# Refining a helical minibinder against a bacterial biotin-requiring enzyme

The starting design was a three-helix minibinder of 63 residues, modelled against a bacterial biotin-requiring enzyme, possibly a single domain of it.

Target sequence: MIKLYKIKIGDKVYEVELEAVSEKEGKIEAAKPETIKEEKPEKPEDKITEQKVGNIKVEAPMQGLVVGVNVSPGQKVKAGETLIVLEAMKMENPIAAPVDATVEGIHISKGDTVETGALLISLS

Starting binder: SREEAEEFWGWGEYYAEMGMPEMLEKLLDRVLEFFEENGEEEFLVAYAKIRRLLERLRARLSQ

Backbone model:
Amino acid sequence: MIKLYKIKIGDKVYEVELEAVSEKEGKIEAAKPETIKEEKPEKPEDKITEQKVGNIKVEAPMQGLVVGVNVSPGQKVKAGETLIVLEAMKMENPIAAPVDATVEGIHISKGDTVETGALLISLS
Amino acid sequence: SREEAEEFWGWGEYYAEMGMPEMLEKLLDRVLEFFEENGEEEFLVAYAKIRRLLERLRARLSQ
């Protein structure tokens, strides 16, 4: 379904068309996957301790350049606190802690370029 | 370009999820600047999406 939006900027009004149908419905009719063997549970459940370190993974939401790392391993942070700053879109984009937590690991450094989904910081 | 417009939208979704309306406002200003420089309609689409996210976030925060 296509939705039409009107945007007023100053004295001008623009119309844009936006597709509301996501492509996820097209994927559903994809092939019939014959099931796979899922013998994944080779990893017995050892109550995810430090090996599953930081059950909270802070990943890059978009690509960017790391221009600041504002925390250190072991540091306690509060929800909303800036952990790192990425440069993208000609602006600085703070990446914030999603919850109160302690920094378990930092996986990037100032000067690194990251892509969408890159692991930045582990929290616990 | 279309990729840049999609980046604006991705950042918009991130900041809406994180509850940071001030960042959505900055994104709106920046995407409008890109539109004024390039004239591409994809930036208007991104602007509309981010503006809607901001309005929904503000409504949520005012509850």

Binder helix 1 lay across target P61 to Q63 and L86 to P98, with binder W11 at the centre. Helix 2 flanked the target's M89 to M91 turn and reached target I9 and Y14, while helix 3 rested on the target's early strands, from Y5 to L18.

All structures and changes in binding described here were predicted computationally, and none was confirmed by measurement. Each step applied substitutions to the parent sequence, meaning the best design so far. Residues belong to the binder unless marked as the target's.

## Step 1

The substitutions were Y to M at position 14, M to V at 23 and E to D at 37. Y14 had packed on target P61 and I95 and hydrogen-bonded to the target A96 backbone. M23 had touched target P94, and E37 had grazed target K90.

Predicted binding was sharply reduced, and the parent stayed. No reliable pose emerged. Methionine lacks tyrosine's ring and hydroxyl, a plausible cause, though the shorter valine may also have mattered.

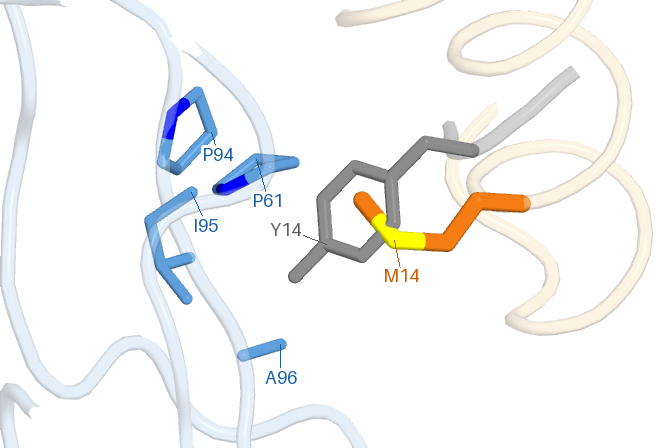
Y to M at position 14 near target P61, P94, I95 and A96, with the old side chain gray, the new one orange and target residues blue. These views use one predicted model apiece and draw its polar contacts as dashes; a bond that most other predictions lack is treated as absent in the text.

## Step 2

W became H at position 11, and Y became M at 47. W11 had covered target P61, M62, L86, A88, N93 and I95, while Y47 had touched target I7.

The calculation strongly disfavored the pair and could not place the binder with confidence. The smaller, more polar histidine probably could not fill tryptophan's largely hydrophobic seat.

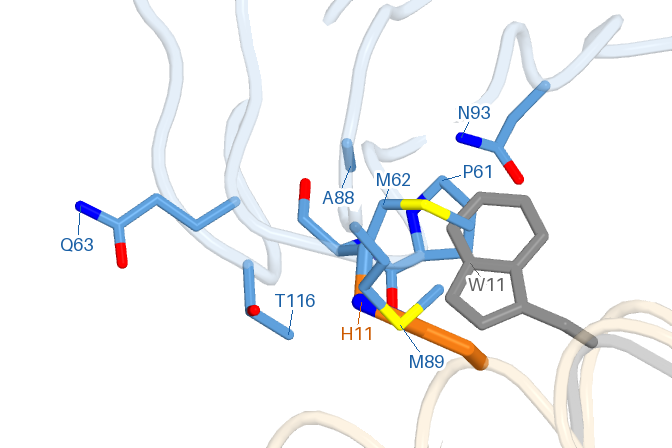
W to H at position 11, among target P61, M62, A88 and N93.

## Step 3

This step changed F to Y at position 34, which had packed on target M89 and K90, and A to V at 48, beside target I7.

Predicted binding was essentially unchanged, so the parent was retained. Y34 kept only target M89, V48 still met target I7, and R52 lost target Y5. The slightly larger side chains seemed tolerated without offering any net gain.

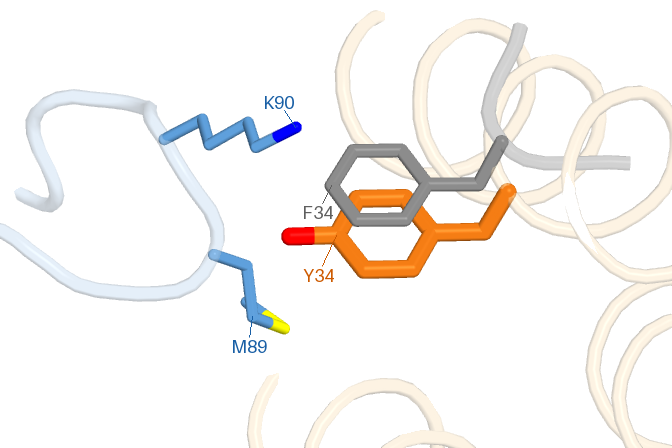
F to Y at position 34, beside target M89 and K90.

## Step 4

Y changed to F at position 15, and F to Y at 35. Y15 had packed on target N93 and hydrogen-bonded to the target P94 backbone; F35 had rested on target Y14.

The variant was level with the parent by the score and was not kept. F15 packed on target N93 and P94, Y35 had no stable contact, and R52 left target Y5. At position 15, ring packing may have compensated for the missing hydrogen bond.

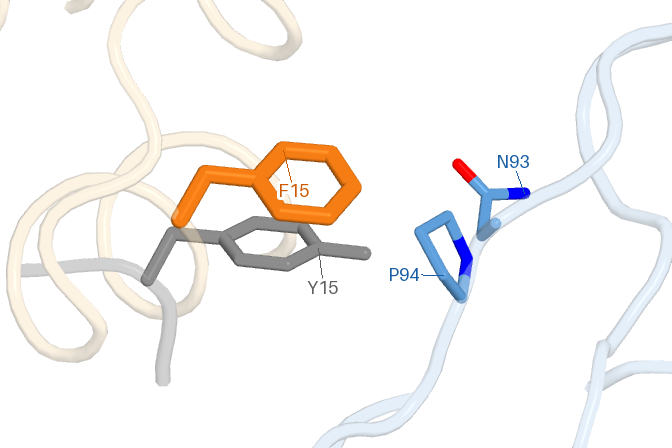
Y to F at position 15, next to target N93 and P94.

## Step 5

The substitutions were R to K at position 30, I to V at 50 and S to A at 62. Only R30 had engaged the target, packing on its K90 and M91 and hydrogen-bonding to its K90 backbone.

The calculation favored neither sequence, and the parent stood. K30 kept that bond and the target M91 contact, suggesting that lysine could do much of arginine's job. R52 lost its hydrogen bond to target Y5.

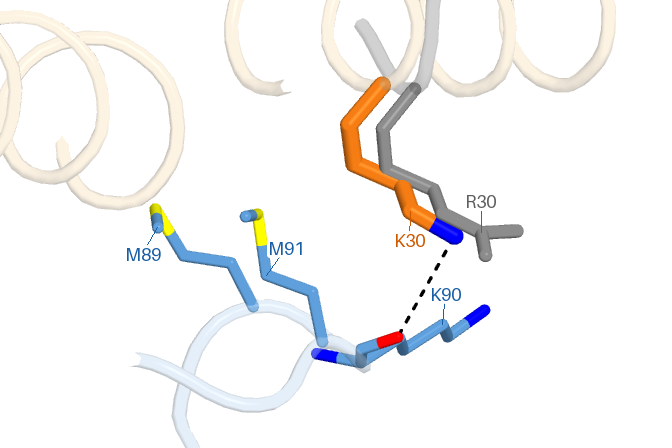
R to K at position 30, by target M89, K90 and M91.

## Step 6

E became I at position 7, Y became R at 14, and Y became K at 47. E7 had packed on target M62, Q63 and M89 and hydrogen-bonded to target Q63. The tyrosines had covered target P61 and I95, and target I7, respectively.

This variant underperformed badly in silico, with no dependable pose. Losing a hydrogen-bond acceptor and placing two charges on hydrophobic patches could each have contributed.

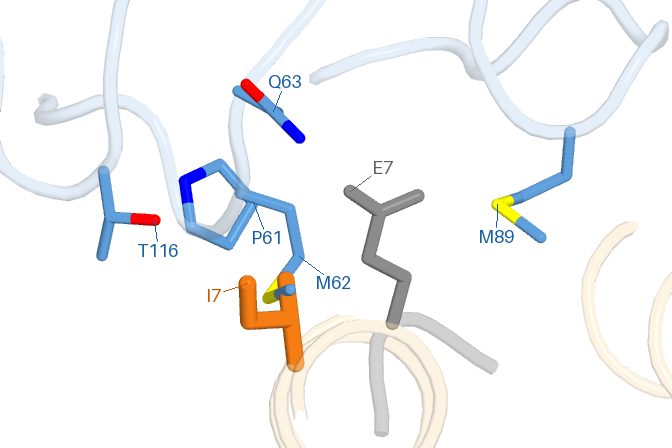
E to I at position 7, overlaid on the parent's pose near target M62, Q63 and M89.

## Step 7

Y changed to Q at position 15, against target N93 and P94, and L to E at 44, against target Y14 and V16.

The result was far inferior by the score and gave no trustworthy pose. Glutamine removed the ring that phenylalanine had preserved, and glutamate probably brought a charge onto a nonpolar surface.

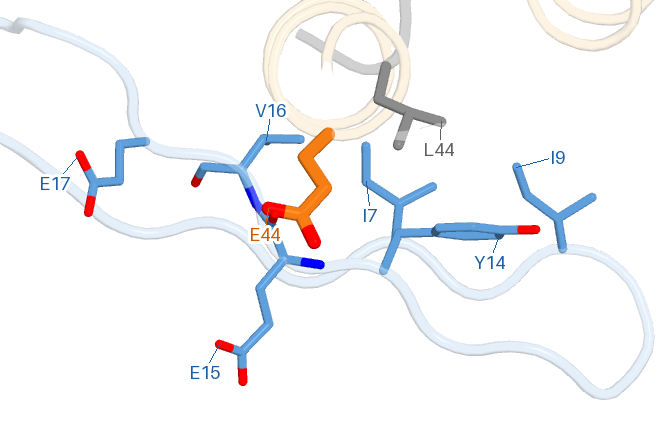
L to E at position 44, overlaid on the parent's pose near target Y14 and V16.

## Step 8

R to K at position 30, beside target K90 and M91, was paired with A to V at 46, which had no lasting target contact.

Predicted binding was improved, and this became the parent sequence. K30 touched only target M91, and V46 stayed off the target. Contacts from Y15, V45 and R52 were lost, so the interface did not explain the gain. Since K30 had appeared in a neutral variant, V46 may have helped, though it was never tested alone.

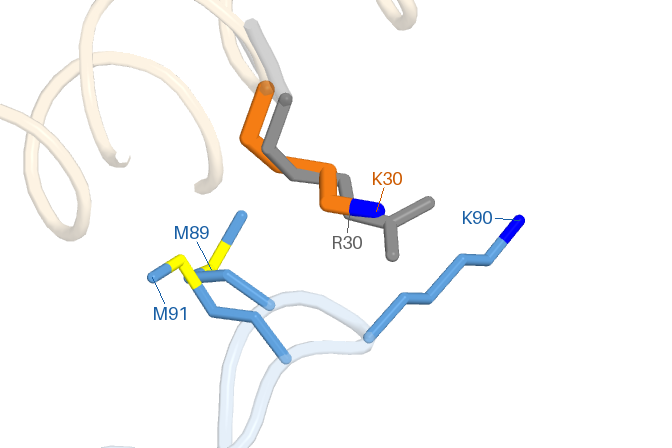
R to K at position 30, facing target M89, K90 and M91.

## Step 9

This step changed G to R at position 10, K to R at 30 and F to Y at 34. G10 had skimmed target M62, K30 had touched target M91, and F34 had packed on target M89 and K90.

The calculation disfavored the combination. R10 reached target M62, and Y34 again kept only target M89. R30 hydrogen-bonded to the target M89 backbone but sat near the like-charged target K90, so repulsion may have contributed.

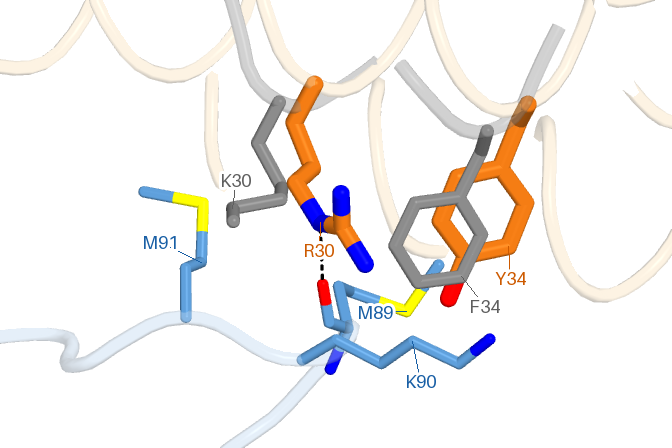
K to R at position 30 and F to Y at 34, around target M89, K90 and M91.

## Step 10

M became N at position 18, L became Q at 32, and Y became W at 47. M18 had covered target A96 and P98, L32 target I9, and Y47 target I7 and I9.

The variant underperformed its parent in silico. N18 lost hold of the target, Q32 touched target I7 and I9, and W47 kept only target I7. Y15's hydrogen bond moved from target P94 to N93. Polar amides were probably poor replacements for two hydrophobic side chains.

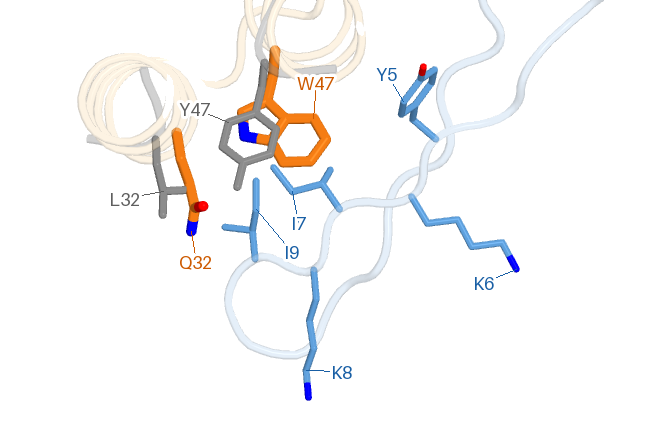
Y to W at position 47 and L to Q at 32, along target Y5 to I9.

## Step 11

The substitutions were G to A at position 12, E to Q at 13 and L to M at 32. Of these, only L32 had touched the target, at its I9.

The variant was superior by the score and replaced the parent. M32 kept target I9, while A12 and Q13 made no regular contact. E41 gained target V16, and Y47 lost target I7. Alanine may have steadied helix 1, or flexible methionine may have fitted better; the effects could not be separated.

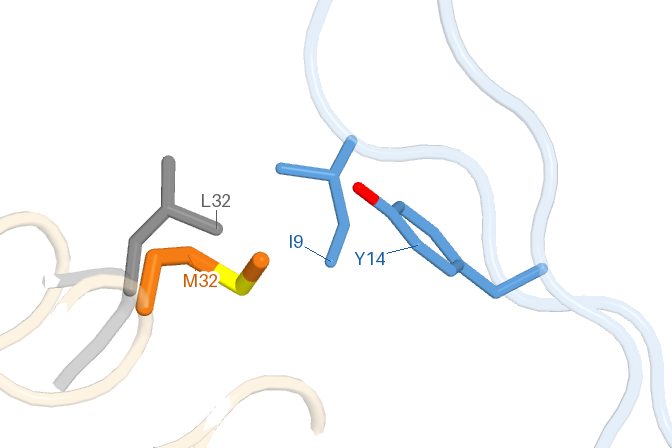
L to M at position 32, near target I9 and Y14.

## Step 12

F changed to W at position 8, M to I at 32 and Y to W at 47. F8 had packed on target M89, and the other two on target I9.

Predicted binding was reduced, and the parent remained. W8 added target M91, I32 added target I7, and W47 shifted to target Y5 and I7. However, F34 lost target M89, and E41 and L44 lost target V16. The larger rings may have displaced the helices.

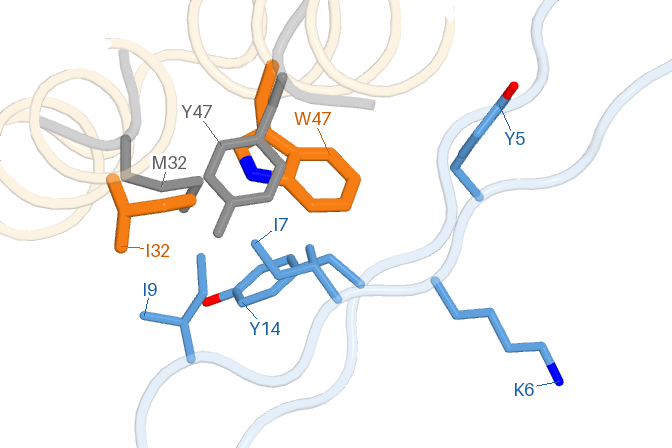
M to I at position 32 and Y to W at 47, near target Y5, I7 and I9.

## Step 13

M became I at position 23, M became T at 32, and E became N at 37. These had met target P94, I9 and, faintly, K90, respectively.

The variant was inferior by the score. I23 and T32 kept their partners, but N37 made no contact, and helix 3 lost its contacts with target V16 and I9. Shorter, branched side chains perhaps changed how the helices sat.

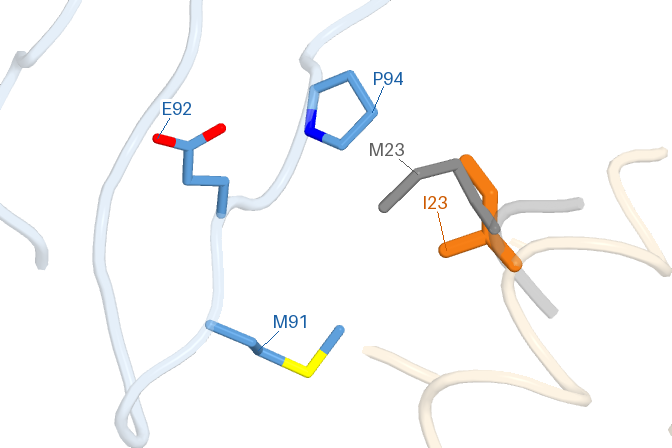
M to I at position 23, near target M91, E92 and P94.

## Step 14

This step changed F to W at position 34, against target M89 and K90, and F to H at 35, against target Y14.

The calculation favored the parent. W34 kept both partners, but H35 disengaged, K30 lost a hydrogen bond to the target K90 backbone, and E41 left target V16. Extra bulk at 34 or weaker hydrophobic packing at 35 could have been responsible.

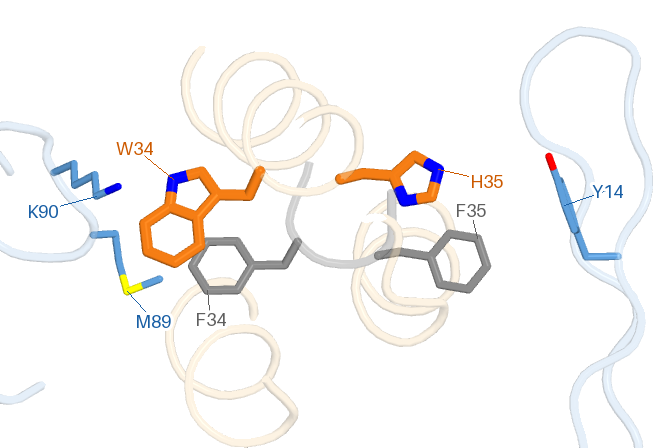
F to W at position 34 and F to H at 35, with target Y14, M89 and K90.

## Step 15

The substitutions were E to K at position 7, M to I at 23 and F to L at 34. E7 had hydrogen-bonded to target Q63, M23 had packed on target P94, and F34 on target M89 and K90.

Predicted binding was greatly reduced. K7 lay on target M62 and M89 without the Q63 bond, I23 hardly reached target P94, and L34 disengaged. Y14 and K30 also lost their bonds to the target backbone, suggesting a widely loosened fit.

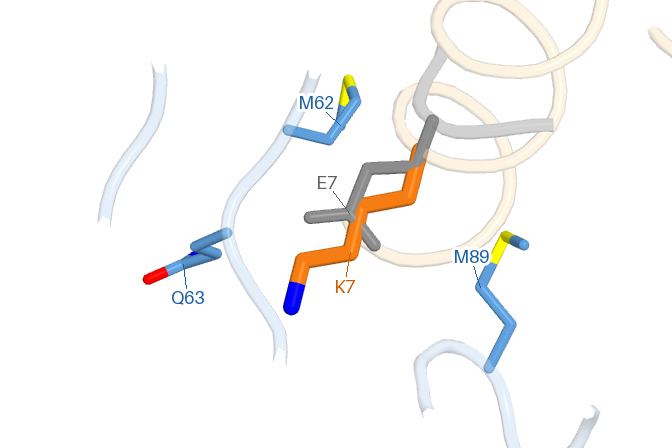
E to K at position 7, beside target M62, Q63 and M89.

## Step 16

G became M at position 10, M became F at 23, and Y became L at 47. G10 had brushed target M62, M23 had touched target P94, and Y47 target I9.

The variant fell far below the parent in silico. M10 packed on target M62, F23 kept target P94, and L47 moved to target I7. E41 and L44 lost target V16, and R51 lost a hydrogen bond to the target K8 backbone. Added bulk and the missing tyrosine may have unseated helix 3.

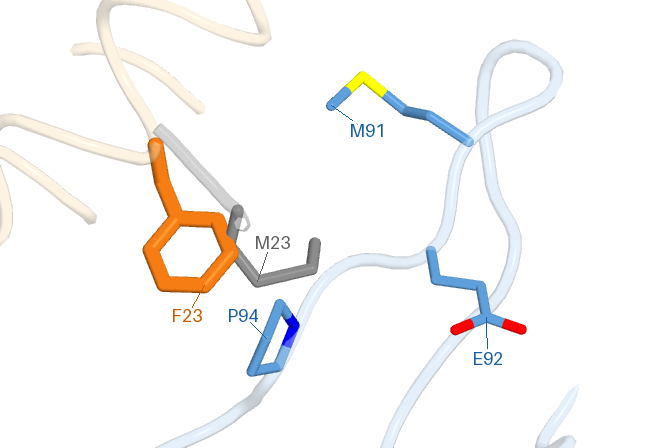
M to F at position 23, near target M91, E92 and P94.

## Step 17

E changed to W at position 7, and E to N at 41. E7 had packed on target M62 and M89 and hydrogen-bonded to target Q63; E41 had touched target V16.

The pair was heavily disfavored by the calculation. N41 kept its contact. W7 touched all three of E7's partners but formed no hydrogen bond, and W11 lost target A88. As with isoleucine and lysine, nonpolar contact apparently could not replace the carboxylate.

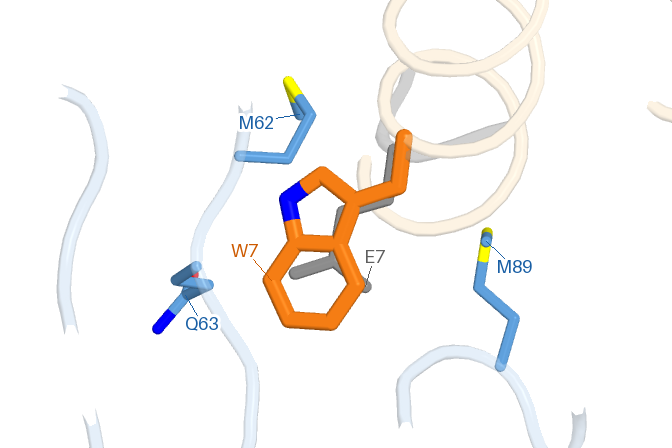
E to W at position 7, against target M62, Q63 and M89.

## Step 18

The substitutions were E to R at position 3, F to Y at 35 and E to R at 55. F35 had packed on target Y14, while neither glutamate had a persistent contact.

The variant outperformed the parent in silico and was adopted. Y35 kept target Y14, and neither arginine engaged the target. Contacts therefore did not explain the gain, although a less negative binder might suit this glutamate-rich target.

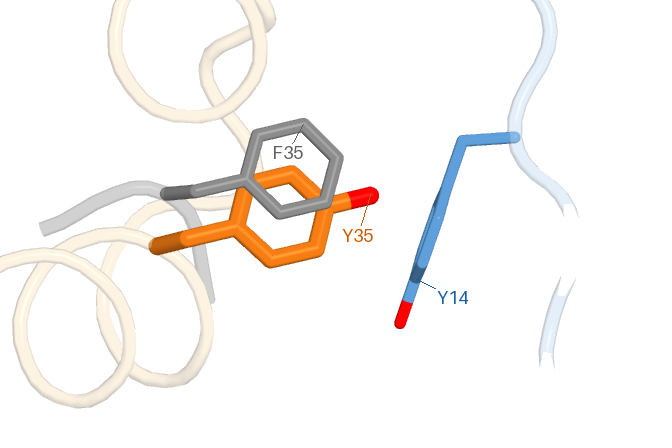
F to Y at position 35, beside target Y14.

## The resulting design

The best design came from step 18 and also carried the substitutions from steps 8 and 11.

Final binder: SRREAEEFWGWAQYYAEMGMPEMLEKLLDKVMEFYEENGEEEFLVVYAKIRRLLRRLRARLSQ

It was far superior to the start by the score, with a confidently predicted interface. Its model included salt bridges from E37 to target K90 and from R56 to target E39.

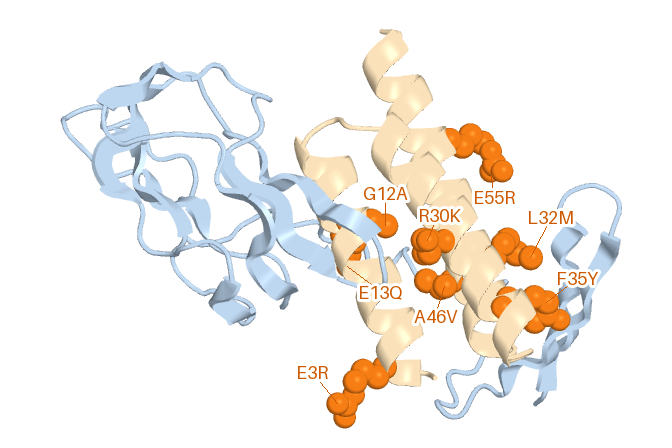
The final complex, with the target pale blue, the binder pale orange and side chains that differ from the start as orange spheres.

## What this target wants from a binder

Because substitutions came in groups, these preferences were inferred. The predictions favored W11 in the hollow around target P61, M62 and I95, flanked by Y14 and an aromatic ring at 15, with E7 hydrogen-bonding to target Q63. They favored methionines at 18 and 23 over target A96, P98 and P94, and F8, K30 and F34 around the target's M89 to M91 turn. On the target's early strands, they favored M32, F or Y at 35, L44 and Y47.

The predictions disfavored variants that replaced E7, W11, Y14, M23 or Y47, enlarged G10, or put polar side chains on hydrophobic patches. Extra contacts from bulky residues did not bring better predicted binding. Every favored variant combined a conservative interface substitution with changes at positions that did not touch the target.